Student: How can a small helical binder grip a surface crowded with acidic side chains, yet broken up by aromatic and nonpolar ones? The target is the Gp37 protein from Flavobacterium.

Target sequence: MKQSIEEQILEKTINHLTHHTTAQYIDEDWGQLSDYGQNPPVKWFCILIDISAANYSDIGRDRKECPANRQQGTGIFTFTIADLKLTNSSAKAPALQKEKSRSIHAYKEMVHEALQGFAPTETTGGFVRTGMRKIKRDDGIQQYQITYTLGLNNV

Starting binder sequence: GFERLSPEDLAALREANRYLRRNGVSKAERRAFFREQVSAIPRIGAEGLLERAERFLREWRRRQ

Predicted starting complex, target first:
């Protein structure tokens, strides 16, 4: 069965991030950080991927394709990067703090190094970062959303 | 804390999401499915979650 372009991009990008980052959980965003209070079904640090929007314009017909009207476009992808803030509140805290010595800013750079210029498929360009947003939380989770664009060719 | 699911359980969440997505279930519907099922995973395990995803898909298709 032929996968949609969105499915291909998600699978290739998840695989790429798995091999090029130390993230402990990588998946499509289906509300893991919103719907579960203080018990998100993730491991830390995590990367969640959202295909947020796409814009298209016509480039002409190719009767050898289905559909024959061909387009180019730009996909807008949001990568949520989240990690647990360090605490001093338990007997395991010193060991956990040692294991999580890196800041979330280091994780953001690791993810950026993996993503910038990465072309998931033959019909895409490379990801290009276009924005960053900190998501303010009051529950001990650090969260950023990093926005990338991805060119879509002859789709 | 935030840790109660095994690596196997987390992999099953990913697999269930992929399964339902590839079969046309919208993100909103998948999100609702997970809201109902995530808390049960420690009890039913990874296989239990996947069986529930299969049942959900059959019921969802009848509604289409």
């Amino acid at each position: 069965m032929k996968q949609s372009i969105e499915e291909q991009i998600l699978e290739k990008t998840i695989n790429h991030l798995t091999h090029h980052t130390t993230a402990q959980y990588i998946d499509e965003d289906w509300g893991q950080l919103s719907d579960y209070g203080q018990n998100p079904p993730v491991k830390w640090f995590c990367i969640l991927i959202d295909i947020s929007a796409a814009n298209y314009s016509d480039i002409g017909r190719d009767r050898k394709e289905c559909p024959a009207n061909r387009q180019q476009g730009t996909g807008i992808f949001t990568f949520t990067i989240a990690d647990l803030k360090l605490t001093n509140s338990s007997a395991k805290a010193p060991a956990l703090q040692k294991e999580k010595s890196r800041s979330i800013h280091a994780y953001k750079e690791m993810v950026h190094e993996a993503l910038q210029g990465f072309a998931p498929t033959e019909t895409t360009g490379g990801f290009v970062r276009t924005g960053m947003r900190k998501i303010k939380r009051d529950d001990g989770i650090q969260q950023y959303q990093i926005t990338y664009t991805l060119g879509l060719n002859n789709v | 804390g935030f840790e109660r699911l095994s690596p196997e359980d987390l992999a099953a969440l990913r697999e269930a999401n992929r399964y339902l997505r590839r079969n046309g279930v919208s993100k909103a519907e998948r999100r609702a499915f997970f809201r109902e099922q995530v808390s049960a995973i420690p009890r039913i395990g990874a296989e239990g979650l996947l069986e529930r995803a299969e049942r959900f898909l059959r019921e969802w298709r009848r509604r289409q």

Tutor: It has to satisfy those charges while covering the nonpolar patches. All structures and binding effects here are model predictions, so experiments might show otherwise. Mutations always refer to the binder, and each mutant is compared with the template, the best design so far.

Student: What happens to affinity with R21->K, R22->K and K27->R?

Tutor: Predicted affinity falls sharply, and the pose changes. R21 and R22 form salt bridges with target E7, E11 and E28 between them, whereas neither lysine holds a steady contact. Position 27 trades target D29 and D50 for S34 and D35. Keeping the charges is evidently not enough.

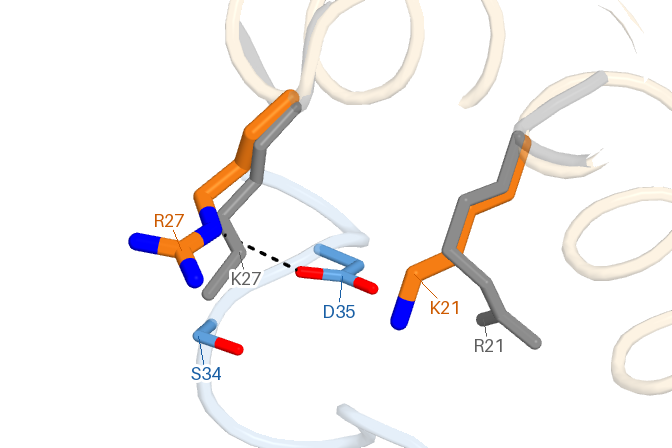
K27->R and R21->K near target S34 and D35, with the old binder laid onto the new pose, old side chains gray, new ones orange and target residues blue. Only one of the repeated predictions is pictured each time, with dashes for its possible hydrogen bonds; the text goes by what most predictions agree on, which may be fewer bonds.

Student: Do F2->L, L13->V and F34->Y loosen the binder's hold?

Tutor: Yes, the predicted hold is much weaker. Positions 13 and 34 still touch target W30, but 34 loses its backbone hydrogen bond to target Y36, and 2 its faint contacts. These modest changes don't fully explain such a drop.

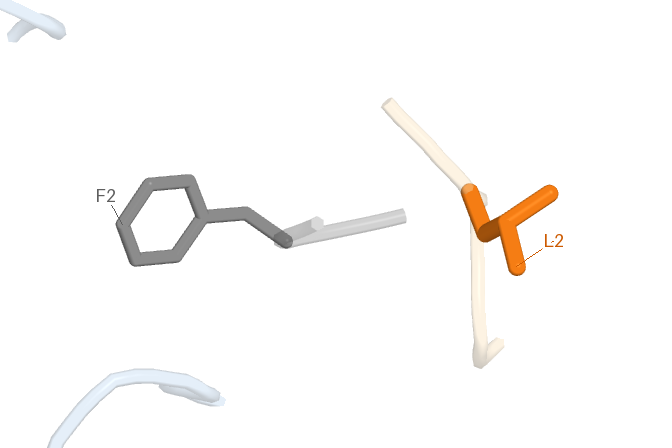
F2->L, with the old binder laid onto the new pose and no target residue near enough to draw.

Student: Does R14->H strengthen, weaken or preserve binding?

Tutor: It roughly preserves it, by this estimate. Histidine lies against target D27 as arginine does and adds a hydrogen bond, without evident gain. The template stays.

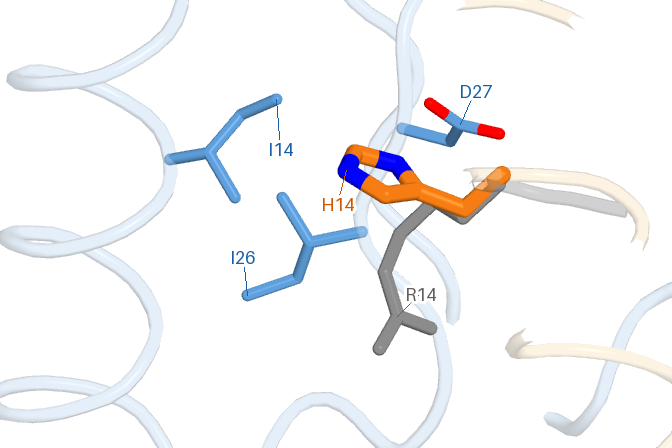
R14->H beside target I14, I26 and D27.

Student: How would you categorise K27->G?

Tutor: As strongly affinity-reducing in the model. Lysine, in helix 2, pairs with target D50, hydrogen-bonds to the D29 backbone and touches E28. Glycine does none of this, and binder R21 also loses target E7 and L10. Glycine may loosen the helix too.

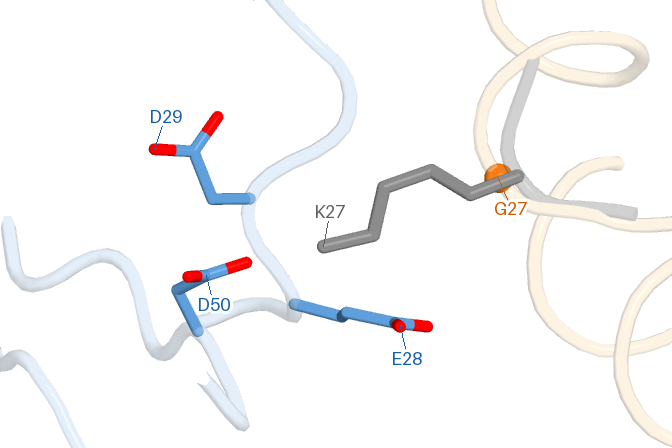
K27->G with target E28, D29 and D50.

Student: Is the R14->V mutant the better binder?

Tutor: Yes, it is predicted better and becomes the template. Valine, in helix 1, keeps the contact with target D27 and adds Y25. Binder L13 gains target P41, and binder N17 a hydrogen bond to target D27. A compact nonpolar group probably lets the helix settle against this strand.

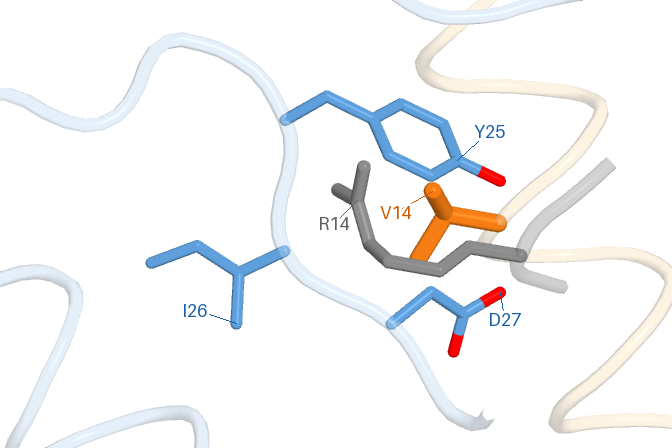
R14->V beside target Y25, I26 and D27.

Student: What do E3->P, R4->I and F34->L do to affinity?

Tutor: Predicted affinity holds about steady, so the template stays. P3 and I4 only graze target N39, while L34 keeps target W30 but loses the backbone bond to Y36. Binder F2 and R35 gain packing on target Y36, perhaps offsetting contacts lost with target Y25 and P41.

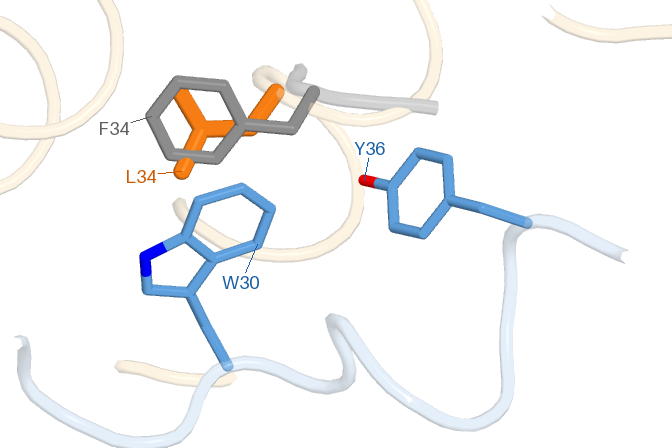
F34->L with target W30 and Y36.

Student: Does V14->Q reduce the hold on the target?

Tutor: Yes, the modelled hold is reduced. Glutamine still touches target Y25 and D27 and adds a hydrogen bond to the I26 backbone, but the gains at binder L13 and N17 vanish. As with histidine, fit seems to matter more here than an extra hydrogen bond.

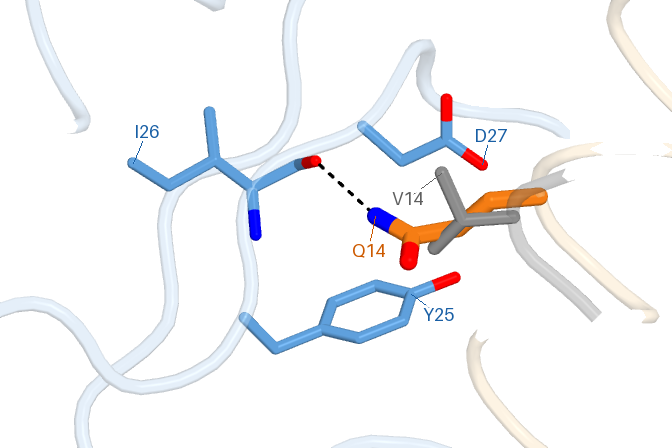
V14->Q beside target Y25, I26 and D27.

Student: What is your estimate for E3->P, L10->I and F34->L?

Tutor: They strengthen predicted binding, and all three enter the template. I10 keeps target Y25, P41 and V42 but releases K43. P3 grazes target N39, L34 stays on W30, and binder F2 and R35 again gain target Y36. The similar mutant with R4->I instead of L10->I only breaks even, so isoleucine may suit this nonpolar patch, though its effect isn't isolated.

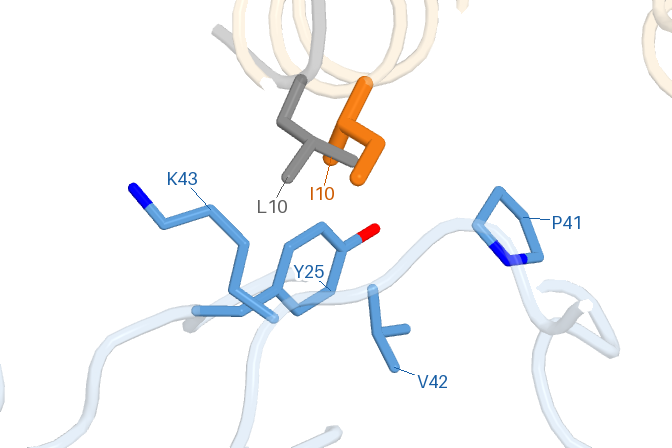
L10->I with target Y25, P41, V42 and K43.

Student: Which category fits R4->V, L13->I and R31->Y?

Tutor: Strongly affinity-reducing, as predicted. V4 rests on target N39, but I13 loses target P41. Y31 keeps target W30 and hydrogen-bonds to E28, yet gives up arginine's bond to S34 and salt bridge with D35. Losing a positive charge beside this acidic loop plausibly contributes.

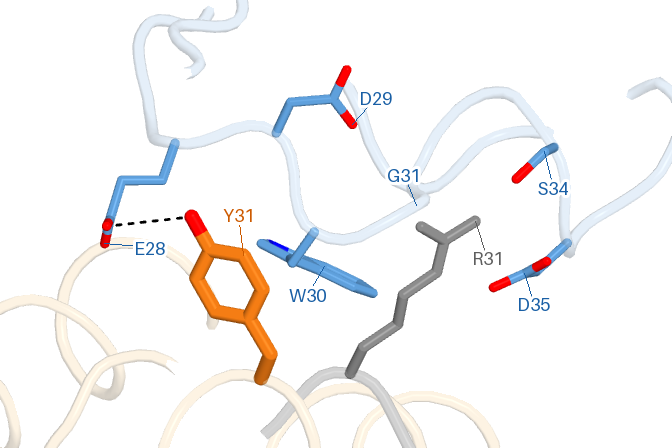
R31->Y with target E28, D29, W30, G31, S34 and D35.

Student: Does P7->D make a better binder?

Tutor: No, it is predicted comparable and is not kept. Proline, early in helix 1, just brushes target K43. Aspartate lies against it but forms no salt bridge, despite the opposite charges.

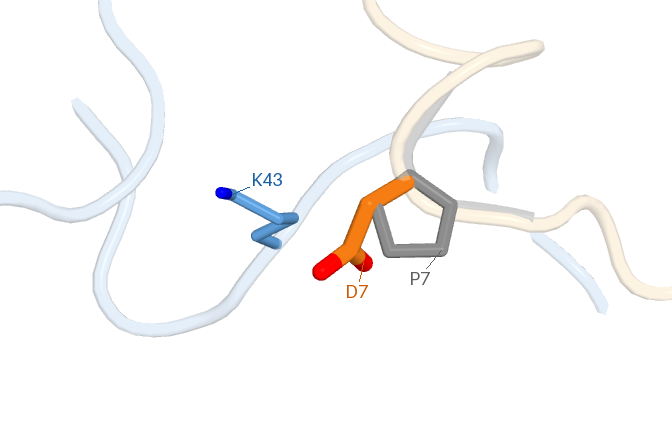
P7->D beside target K43.

Student: How does affinity respond to N17->H, R21->Y and L34->K?

Tutor: Predicted affinity drops steeply, and no reliable pose emerges. In the template, N17 hydrogen-bonds to target E28, R21 bridges target E7 and E28, and L34 covers target W30. Removing a charge from the acids while placing one by the tryptophan may mismatch both regions.

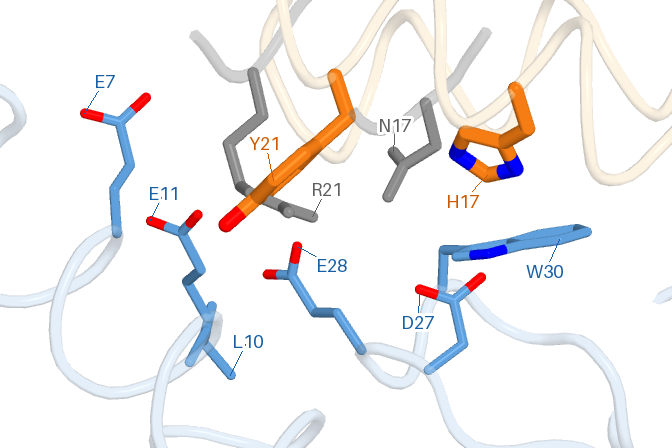
R21->Y and N17->H with target E7, L10, E11, D27, E28 and W30.

Student: Is the hold weakened by R4->D, L34->F and R58->A?

Tutor: Yes, greatly, in the prediction, and the binder sits differently. D4 pairs with target K43, and position 34 moves from target W30 to Y36. Position 58, in helix 3, makes no steady contact either way. Earlier templates carry F34, so phenylalanine is no obvious culprit.

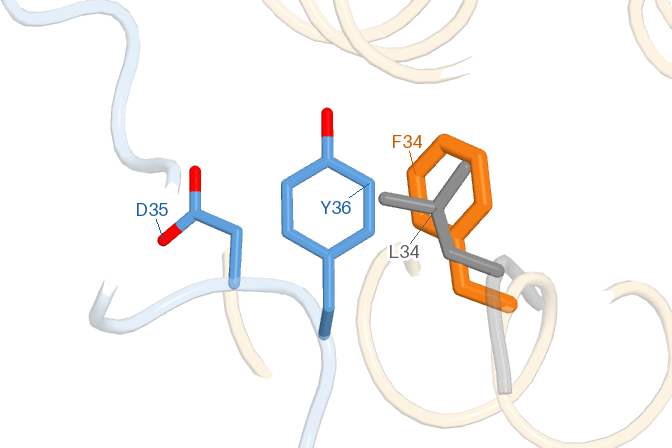
L34->F near target D35 and Y36, with the old binder laid onto the new pose.

Student: Would R21->K alone strengthen, weaken or preserve binding?

Tutor: It weakens it, by this estimate. Lysine keeps the salt bridge with target E28 but loses the one with E7, along with packing on target L10. Binder N17 and R22 each lose a polar contact too. Arginine's broad guanidinium group probably spans two acids more easily.

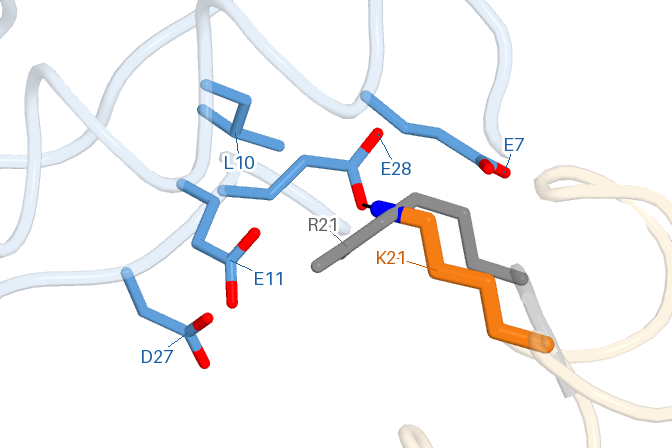
R21->K with target E7, L10, E11, D27 and E28.

Student: How do you classify F2->D, R22->K and R31->S?

Tutor: As affinity-reducing in the model. D2 loses the packing on target Y36 and the backbone bond to N39. K22 loses salt bridges with target E7 and E11, and S31 the one with D35. Any of these losses could matter.

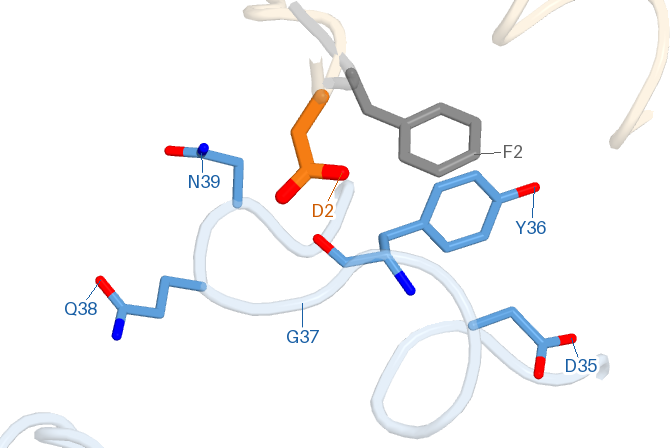
F2->D with target D35, Y36, G37, Q38 and N39.

Student: Is the F2->T mutant an improvement?

Tutor: No, it is predicted to bind worse. Threonine, in the N-terminal loop, keeps the contacts with target Y36 and N39 and even adds a hydrogen bond to the Y36 backbone. The contacts don't explain the loss, though a phenyl ring may cover tyrosine better.

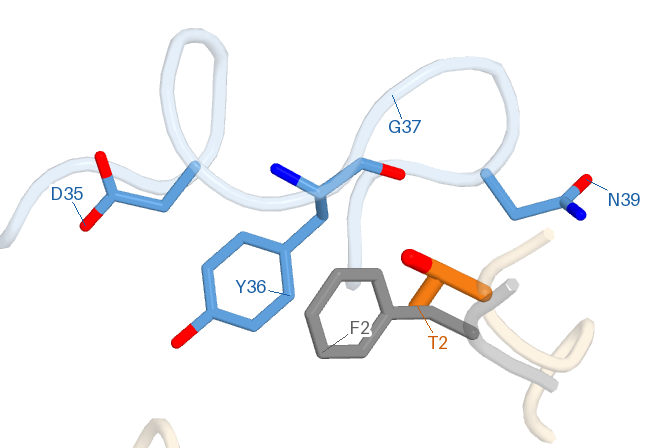
F2->T with target D35, Y36, G37 and N39.

Student: What happens to affinity with F2->L, R18->N and R30->H?

Tutor: Predicted affinity falls sharply, with no dependable pose. The template's R18 pairs with target E11, R30 with target E28, and F2 lies on target Y36. Removing two positive charges and a ring together may leave too little anchoring.

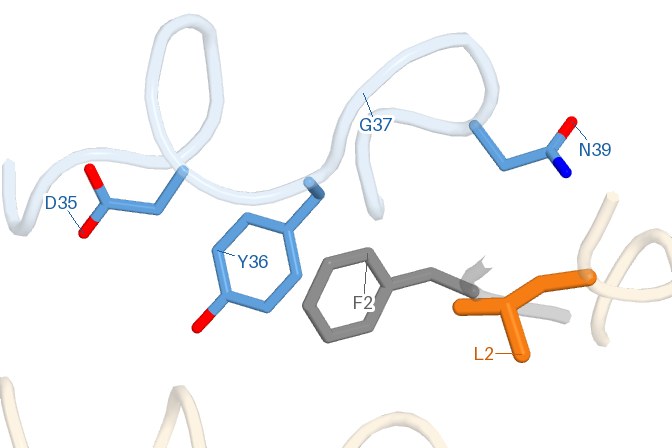
F2->L near target D35, Y36, G37 and N39, with the mutant laid onto the template's pose.

Student: Do R18->E, R22->I and R35->F reduce the hold?

Tutor: Yes, the computed hold is reduced and the pose shifts. Positions 18 and 22 lose their salt bridges to the target's acidic helix, which probably repels E18. F35 touches target Y36 without arginine's hydrogen bonds, and binder I10 slips off target Y25 and P41.

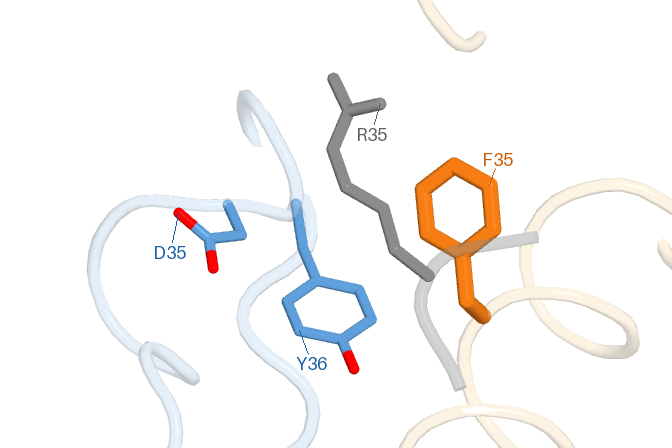
R35->F with target D35 and Y36.

Student: What is your estimate for I10->V, N17->R and R35->K?

Tutor: They greatly weaken predicted binding, leaving no trustworthy pose to inspect. Valine may underfill I10's patch on target Y25, P41 and V42, and arginine may crowd N17's place by target E28 and W30. Lysine might not reproduce R35's hydrogen bonding to the target backbone.

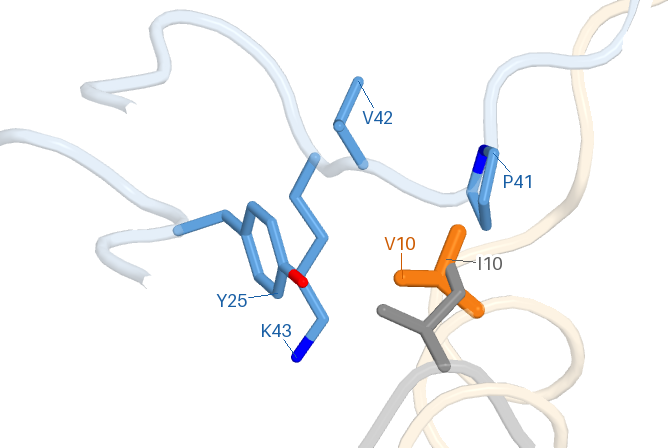
I10->V with target Y25, P41, V42 and K43.

Student: How would you categorise R18->L, R30->L and R35->K?

Tutor: As strongly affinity-reducing in the model, with a shifted pose. The leucines find target Y25 and W30, but salt bridges with target E11 and E28 disappear. K35 touches target D35 and Y36 without hydrogen bonds, and binder I10 loses target Y25 and P41. The new nonpolar contacts apparently cannot compensate.

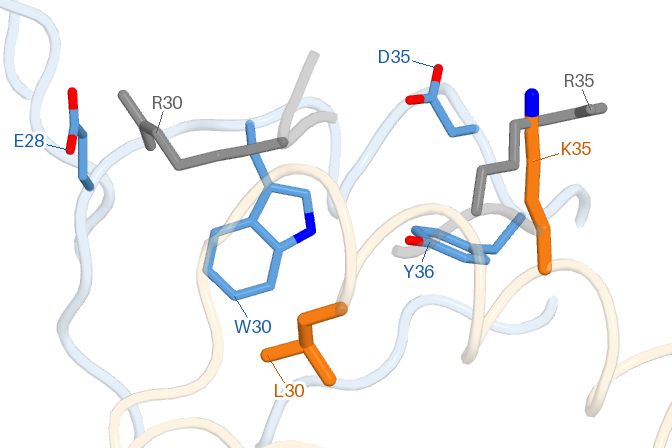
R35->K and R30->L with target E28, W30, D35 and Y36.

Student: Which design is best overall, and what does this target want?

Tutor: The template carrying E3->P, L10->I, R14->V and F34->L, which is predicted to bind better than the start, with a confidently modelled interface.

Final binder sequence: GFPRLSPEDIAALVEANRYLRRNGVSKAERRAFLREQVSAIPRIGAEGLLERAERFLREWRRRQ

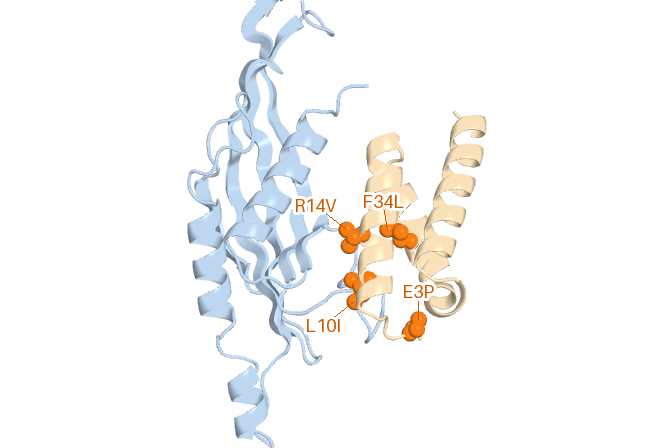
The final complex, with the target pale blue, the binder pale orange and side chains that differ from the start as orange spheres.

Tutor: The predictions favor positive side chains facing the acids. Binder R18, R21 and R22 serve target E7 and E11, binder R21 and R30 serve target E28, binder K27 reaches target D50, and binder R31 meets target D35. Single mutations support arginine at 21 and lysine at 27, while the others are tested only in groups.

They also favor nonpolar cover: binder I10 and V14 around target Y25, binder L13 and L34 on target W30, and binder F2 and V38 on target Y36. Position 14 does best small and nonpolar, and position 2 with its ring. Binder N17 and R35 add hydrogen bonds to target E28 and the D35 backbone, respectively.

On these predictions, avoid stripping positive charge from the acid-facing positions, treating lysine and arginine as interchangeable, or giving up a good nonpolar fit for one more hydrogen bond.